# Side-chain swaps in a minibinder against a fimbrial biogenesis chaperone

The target is a fimbrial biogenesis chaperone from *Escherichia coli*.

Target sequence: MNFIKRLVLAISIMPIFAHSAIEGVTLGSTRVIYKSTDEMSVVKATNFSEKNYWLLRSWVSNYFDDQKNECFIVTPPLHRIEPNDEIQLQIKAIREEKIPDDRESLFRLNVLAIPPKTFLSTDGKEIKGHLQFAINSRIKLIYRPARIGEPYDITKKLYVHKFNDLVTIKNPTPFL

Starting minibinder: DLLKDVYKIAQKFKGGKIKKKVGGYDLEVSATQKGNYVDTFVIARKKDTDDQETEIFFYFKLKN

Predicted complex (target, then binder):
């Protein structure tokens, strides 16, 4: 059995970067915890491409309806990120009085990478015409009021109710 | 890599919504044909986590 040839084939499909298989930018965090005592939170965005640059548009949205949330701002909201470069995105809460102080609230950080031009030609076959694409990287943003203290394992406290074919899960804790 | 795989899926599936598993990701591919063009929207999530996702937006022209 030619194990070395199989191993080499498997390795040859791995890119040199270890964070993401998706083009665009890679975020340095899988979620953001914003404590009410924070002045801001920072998320690193890295462009691991050696050739492509992106226009980044960054904002916070409501988790469930995906509309722009006005309680947070991201700075800079618009940034051109060069190949092999990175930027620290700053997230600041600006309307904390509108956010509950007795439980965590769930939002989403969006970082949209817009290419300078249309391309999908890595195998020499080009897509012609009005081709346009963009890649939005999205992670959870959790607002944690100081009032509720430190998180604990909530799994044992969840209510699970089954009635006929319906299952309802209720979280009585202040944590997400 | 994943973007190339997503494009291949969208070319085969020209309308509606489909779920696929590719390279450790769960993909939801939505495509709408508008004349000779296909508008494609993909949500990619790593398996076993809901902390992050990637949205991919693109459109392409159908051949002939």
């Amino acid at each position: 059995m030619n194990f070395i040839k199989r191993l080499v084939l498997a390795i040859s499909i791995m890119p040199i970067f270890a964070h993401s298989a998706i083009e665009g930018v890679t975020l340095g965090s899988t979620r953001v915890i914003y404590k009410s005592t924070d002045e801001m939170s920072v998320v690193k965005a890295t462009n691991f491409s050696e050739k492509n640059y992106w226009l980044l548009r960054s904002w916070v949205s409501n988790y469930f309806d995906d509309q722009k949330n006005e309680c947070f701002i991201v700075t800079p909201p618009l940034h051109r990120i060069e190949p092999n470069d990175e930027i620290q995105l700053q997230i600041k809460a600006i309307r904390e009085e509108k956010i509950p102080d007795d439980r965590e609230s769930l939002f989403r950080l969006n970082v949209l990478a817009i290419p300078p031009k249309t391309f999908l030609s890595t195998d020499g076959k080009e897509i012609k015409g009005h081709l346009q694409f963009a890649i939005n990287s999205r992670i959870k943003l959790i607002y944690r009021p100081a009032r509720i203290g430190e998180p604990y394992d909530i799994t044992k406290k969840l209510y699970v109710h089954k009635f006929n074919d319906l299952v309802t899960i209720k979280n009585p804790t202040p944590f997400l | 890599d994943l973007l190339k795989d997503v494009y291949k899926i969208a070319q085969k599936f020209k309308g509606g919504k489909i779920k696929k598993k590719v390279g450790g990701y769960d993909l939801e591919v939505s495509a709408t044909q508008k004349g000779n063009y296909v508008d494609t929207f993909v949500i990619a999530r790593k398996k076993d986590t809901d902390d992050q996702e990637t949205e991919i937006f693109f459109y392409f022209k159908l051949k002939n």

All structures here are computer models, and every effect on binding is predicted from them rather than measured.

## 1. Glutamine 52 to valine

The binder's Gln52, in its fourth strand, rests against target Ile139. With valine in its place, predicted binding is essentially unchanged, and the starting design remains the current lead. Valine keeps that contact and adds target Thr30, but this extra nonpolar packing seems to count for little.

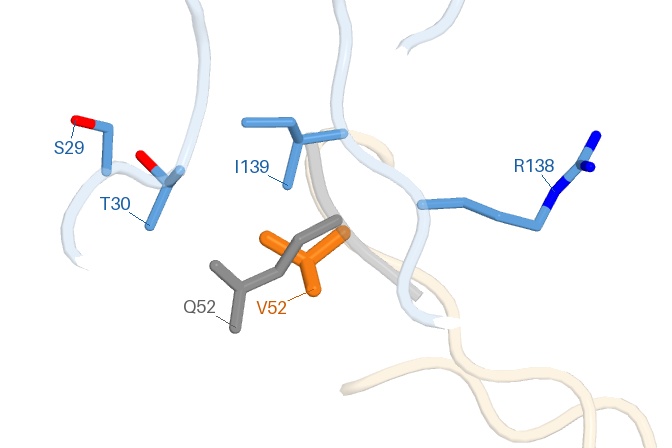
Glutamine 52 (gray) to valine (orange), with target Ser29, Thr30, Arg138 and Ile139 in blue. In every panel, a dashed line is a polar contact in that particular model; some don't hold up in repeat predictions, and the text doesn't count them.

## 2. Tyrosine 59 to lysine

Farther along the strand, binder Tyr59 lies against target Leu131 and Gln132 and shares a backbone hydrogen bond with the latter. The lysine version ranks higher and becomes the current lead.

The backbone bond survives, while the side-chain packing goes. The binder shifts, and Tyr7 in its first helix now reaches target Leu131. Removing the ring may let the binder settle more comfortably, since lysine itself makes no new contact.

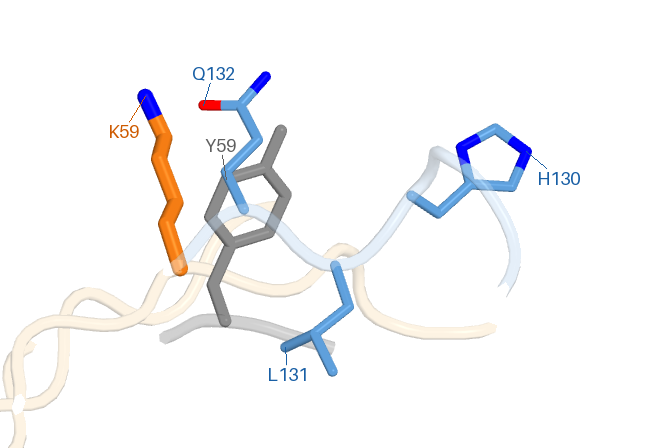
Tyrosine 59 to lysine, beside target His130, Leu131 and Gln132.

## 3. Glutamate 55 to glutamine

Binder Glu55, midway along the fourth strand, hydrogen-bonds to target Asn136 and forms a salt bridge with Arg138, but also sits near the target's negative Asp66. The swap to glutamine is predicted to be harmless, with no gain, and is not kept.

Glutamine retains the hydrogen bonds and still touches Arg138. Removing the charge ends both an attraction and a repulsion, which may roughly cancel. The binder also moves, parting its Lys4 from target Asp123 and its Tyr7 from target Leu131.

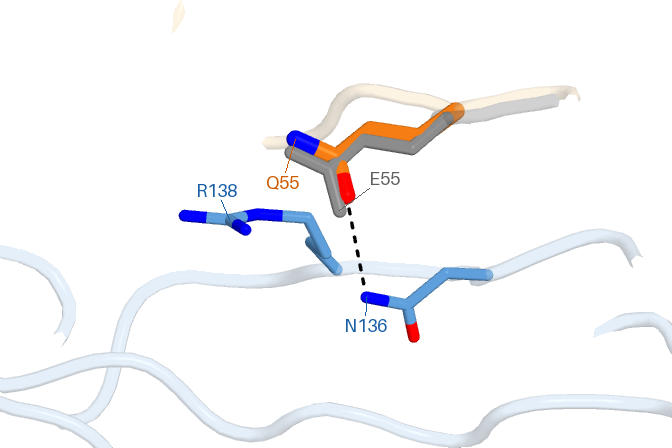
Glutamate 55 to glutamine, with target Asn136 and Arg138.

## 4. Glutamate 53 to arginine

In the same strand, binder Glu53 holds target Arg138 through a salt bridge, side-chain packing and a backbone hydrogen bond. Arginine here scores far below the current lead and is dropped.

Only the backbone bond remains, and the new positive charge sits near target Arg108 and Arg138. The binder shifts and loses several first-helix contacts. Trading attraction for repulsion beside these arginines is the likely cause.

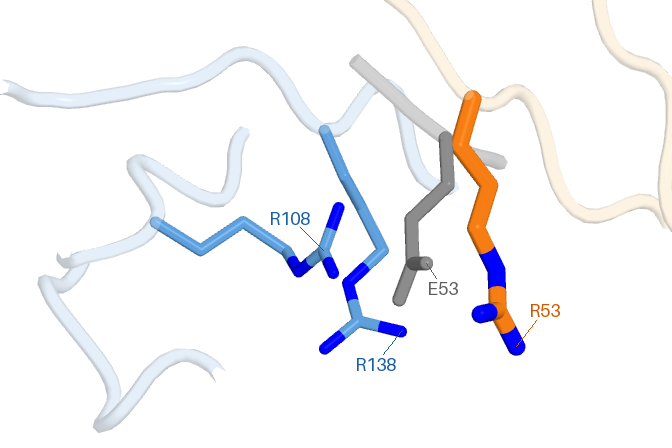
Glutamate 53 to arginine, near target Arg108 and Arg138.

## 5. Phenylalanine 58 to methionine

Binder Phe58, also in the fourth strand, contacts the target's nonpolar Leu131 and Phe133. Predicted binding is greatly improved by methionine, and this design, which also carries Lys59, becomes the current lead.

Met58 keeps only Leu131, but binder Leu3 gains target Ile135 and binder Phe57 gains packing against target Ala134. Contacts with target Ile22 and Asp123 are lost. A flexible nonpolar chain may fit here more easily than a rigid ring, letting neighboring groups close against the target.

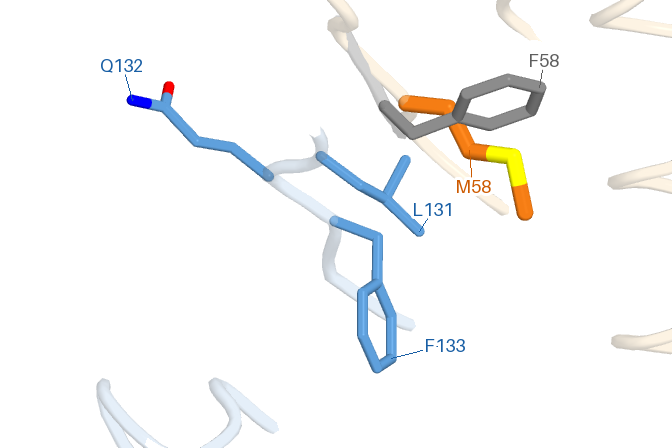
Phenylalanine 58 to methionine, with target Leu131, Gln132 and Phe133.

## 6. Leucine 3 to glutamine

From the first helix, binder Leu3 leans on target Phe133 and Ile135. The glutamine variant is expected to be a much weaker binder and is set aside. In a shifted complex, Gln3 leaves both residues for target Glu23, suggesting that a polar amide cannot replace leucine on this hydrophobic patch.

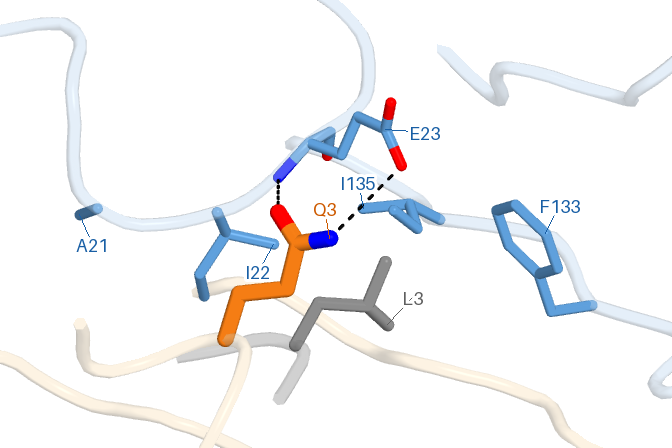
Leucine 3 to glutamine, with target Ile22, Glu23, Phe133 and Ile135.

## 7. Valine 22 to leucine

The binder's Val22, in its first strand, has no lasting contact with the target. Leucine ranks about level with the current lead, which stays. It likewise finds no steady partner, and new packing of binder Gln52 against target Thr30 and Ile139 brings no evident benefit.

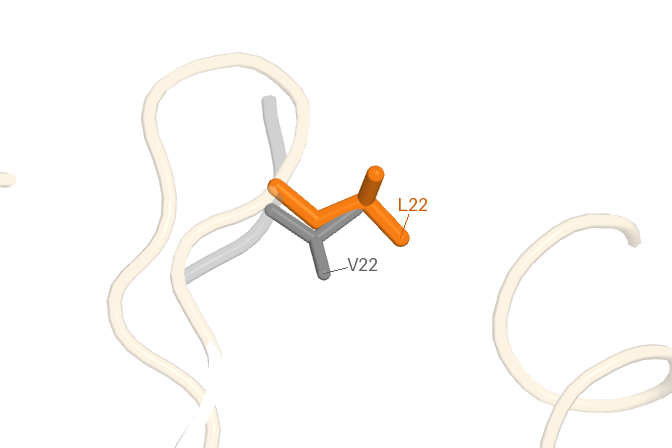
Valine 22 to leucine, with no target residue near enough to draw.

## 8. Valine 6 to isoleucine

Val6, in the binder's first helix, also lacks a consistent target partner. Isoleucine leaves predicted binding about the same and is not carried forward. It stays off the interface, which may explain the indifference. Elsewhere, the binder regains packing on target Ile22 while its Tyr7 loses target Leu131.

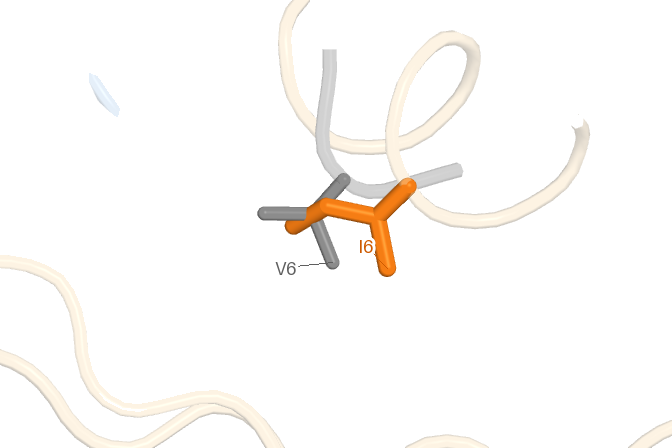
Valine 6 to isoleucine, with no target residue within drawing distance.

## 9. Glutamine 52 to phenylalanine

In the current lead, binder Gln52 only grazes target Ser29, Thr30, Arg138 and Ile139. Phenylalanine is predicted to be neither helpful nor harmful, so glutamine stays. The ring settles on Ile139, but as with valine, nonpolar contact here appears to add little.

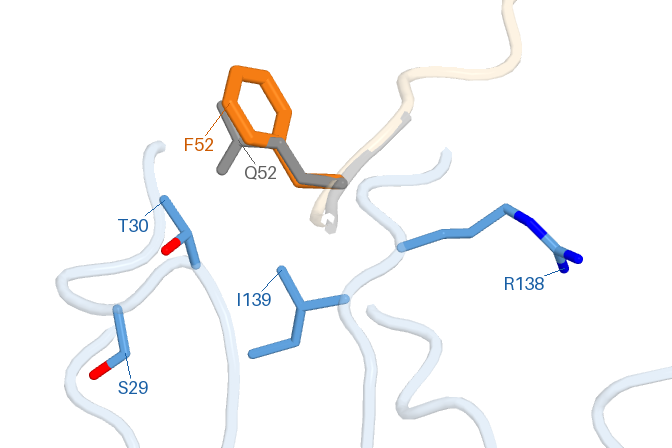
Glutamine 52 to phenylalanine, among target Ser29, Thr30, Arg138 and Ile139.

## 10. Phenylalanine 57 to valine

Binder Phe57, in the fourth strand, covers target Leu112 and Ala134 and pairs with the backbone of Ala134. The valine design ranks lower and is discarded.

Valine preserves the backbone bond but loses both side-chain contacts, and binder Leu3 slips off target Ile135. It is probably too short to cover this nonpolar surface. Contacts gained with target Ile22, Thr122 and Asp123 do not make up the difference.

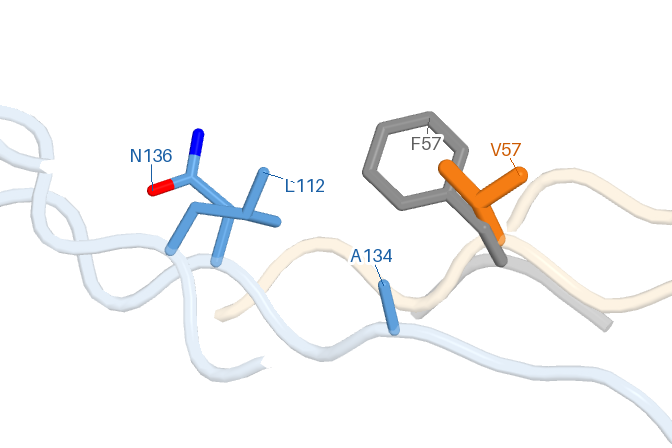
Phenylalanine 57 to valine, with target Leu112, Ala134 and Asn136.

## 11. Glutamine 52 to tyrosine

This step puts tyrosine in place of binder Gln52, with its glancing contacts around target Thr30 and Ile139. The design scores about even with the current lead and does not replace it.

Tyrosine touches target Leu27, Thr30, Ser137 and Ile139 and hydrogen-bonds to the Leu27 backbone. Among other changes, binder Leu3 loses target Ile135 and binder Asp51 loses its backbone bond to target Lys140. Gains and losses may balance, or this position may simply matter little.

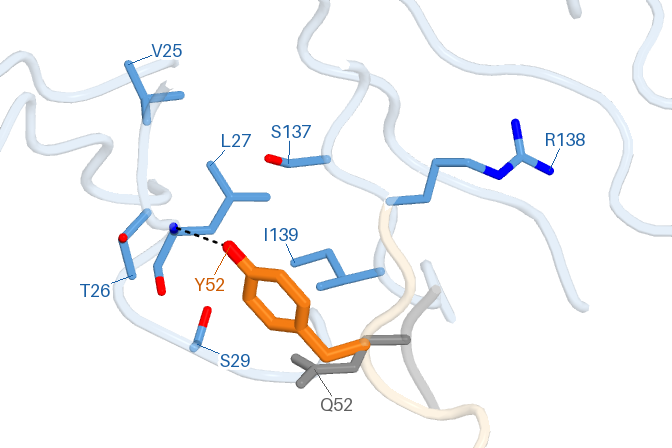
Glutamine 52 to tyrosine, with target residues including Leu27, Ser137 and Ile139.

## 12. Leucine 3 to isoleucine

Binder Leu3, seated on target Phe133 and Ile135, is exchanged for its isomer. Predicted binding is effectively unchanged, and leucine is retained. Isoleucine holds both partners and adds packing and a backbone hydrogen bond with target Glu23. The patch seems to accept either shape of a similarly sized hydrocarbon.

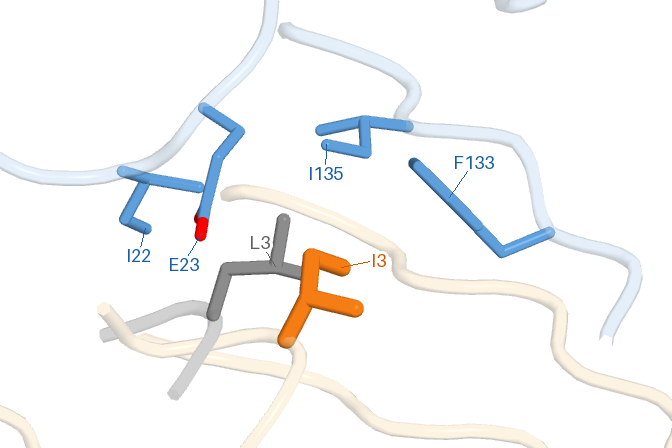
Leucine 3 to isoleucine, beside target Ile22, Glu23, Phe133 and Ile135.

## 13. Leucine 3 to asparagine

Asparagine now replaces the same binder leucine over target Phe133 and Ile135. This swap is predicted to be harmful, and the current lead stands. Asn3 touches target Ile22 and hydrogen-bonds to target Glu23 but abandons the hydrophobic pair. As with glutamine, the new contacts apparently cannot repay the lost nonpolar burial.

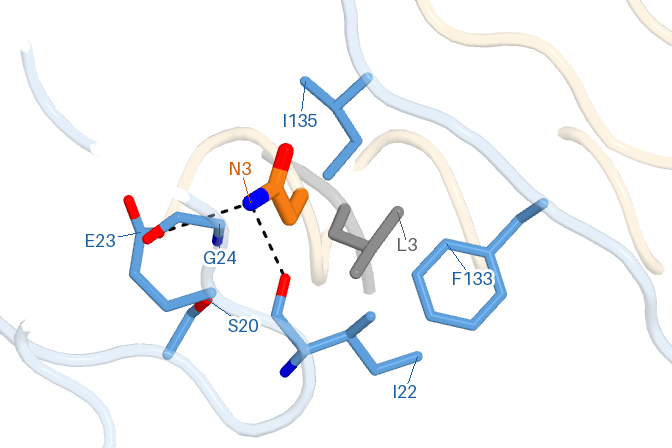
Leucine 3 to asparagine, near target Ile22, Glu23, Phe133 and Ile135.

## 14. Methionine 58 to histidine

Binder Met58 rests on target Leu131. With histidine there, the design ranks far lower, so methionine stays.

Histidine contacts target Phe133 instead, and the binder shifts. Its Leu3 loses target Ile135, its Tyr7 loses target Leu131, and its Lys61 loses a backbone bond to target His130. Both rings tried here touch Phe133 and trail methionine, suggesting that a ring hinders the surrounding fit. Histidine's polarity may add to the cost.

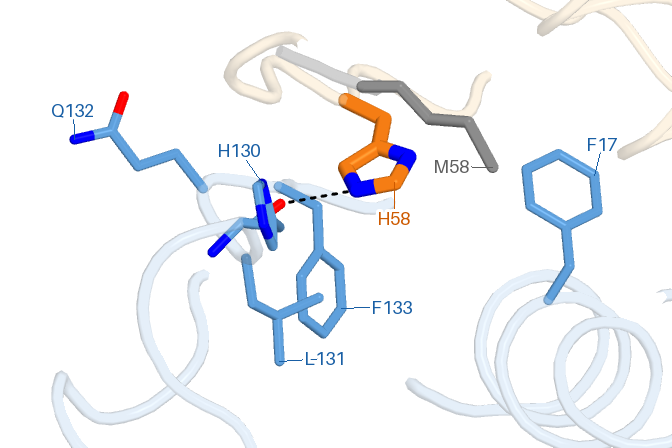
Methionine 58 to histidine, with the old binder overlaid on the new pose near target His130, Leu131 and Phe133.

## 15. Aspartate 51 to leucine

In the loop before the fourth strand, binder Asp51 forms salt bridges with target Arg31 and Lys140, plus a backbone bond with Lys140. Leucine scores roughly the same and is not adopted.

All these bonds give way to packing on target Thr30, and binder Phe57 loses target Leu112. The contacts do not readily explain this tolerance, though salt bridges exposed to water often contribute little.

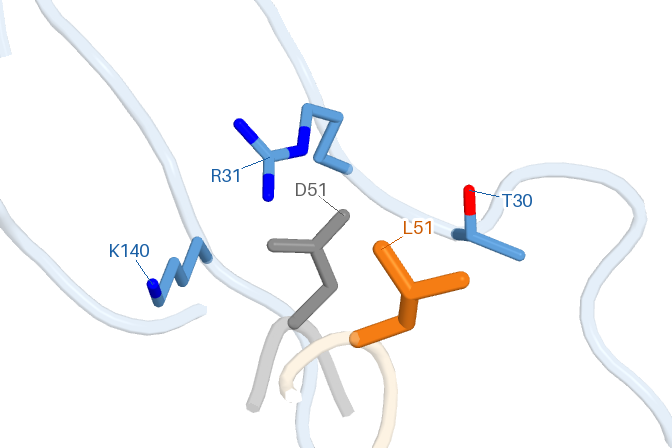
Aspartate 51 to leucine, with target Thr30, Arg31 and Lys140.

## 16. Aspartate 50 to threonine

Binder Asp50, in the same loop, pairs its charge with target Lys140. Threonine makes no clear difference to predicted binding, and aspartate remains. A hydrogen bond to Lys140 replaces the salt bridge, so a neutral polar group seems sufficient.

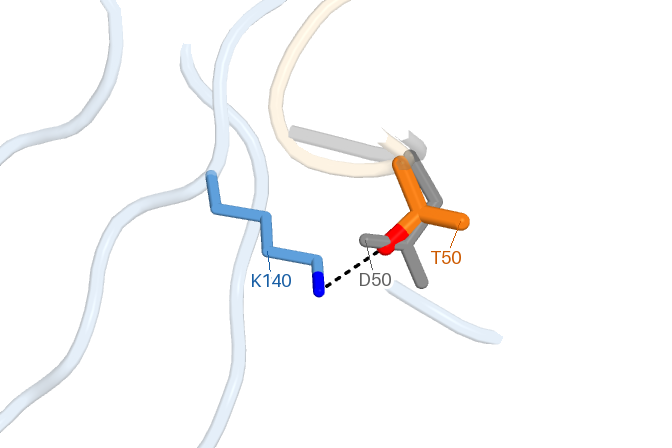
Aspartate 50 to threonine, beside target Lys140.

## What this target wants from a binder

The best design overall carries two swaps, tyrosine 59 to lysine and phenylalanine 58 to methionine. It ranks far above the start, and its interface is modelled with confidence.

Final sequence: DLLKDVYKIAQKFKGGKIKKKVGGYDLEVSATQKGNYVDTFVIARKKDTDDQETEIFMKFKLKN

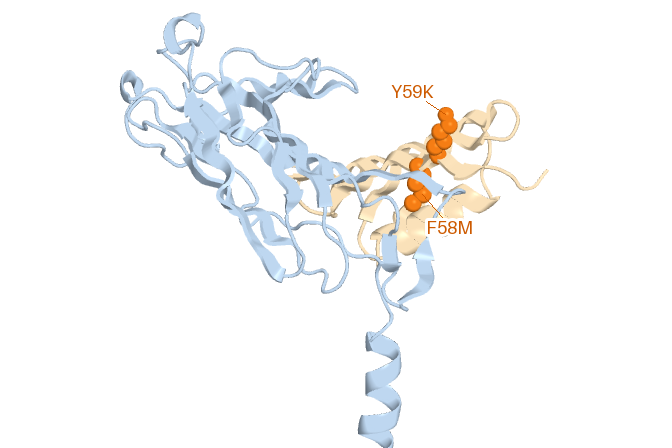
The whole final complex, with the target pale blue, the binder pale orange, and binder Met58 and Lys59 as orange spheres.

The predictions favor a binder strand that pairs, backbone to backbone, with the target from His130 to Lys140, supported by well-fitted nonpolar side chains. They favor leucine or isoleucine at binder position 3 for target Phe133 and Ile135, a large hydrophobic group such as phenylalanine at 57 for target Leu112 and Ala134, and flexible methionine at 58 for target Leu131. Lysine is preferred to tyrosine at binder position 59, and glutamate at 53 suits target Arg138.

The models argue against polar amides at binder position 3, a small side chain at 57, either tested ring at 58 and a positive charge at 53. Positions 6, 22 and 52 tolerate the swaps tried, and the charges at 50, 51 and 55 can each be removed singly at little predicted cost. Extra contacts around these tolerant positions bring no predicted gain, so the hydrophobic fit and the charge at 53 deserve attention first.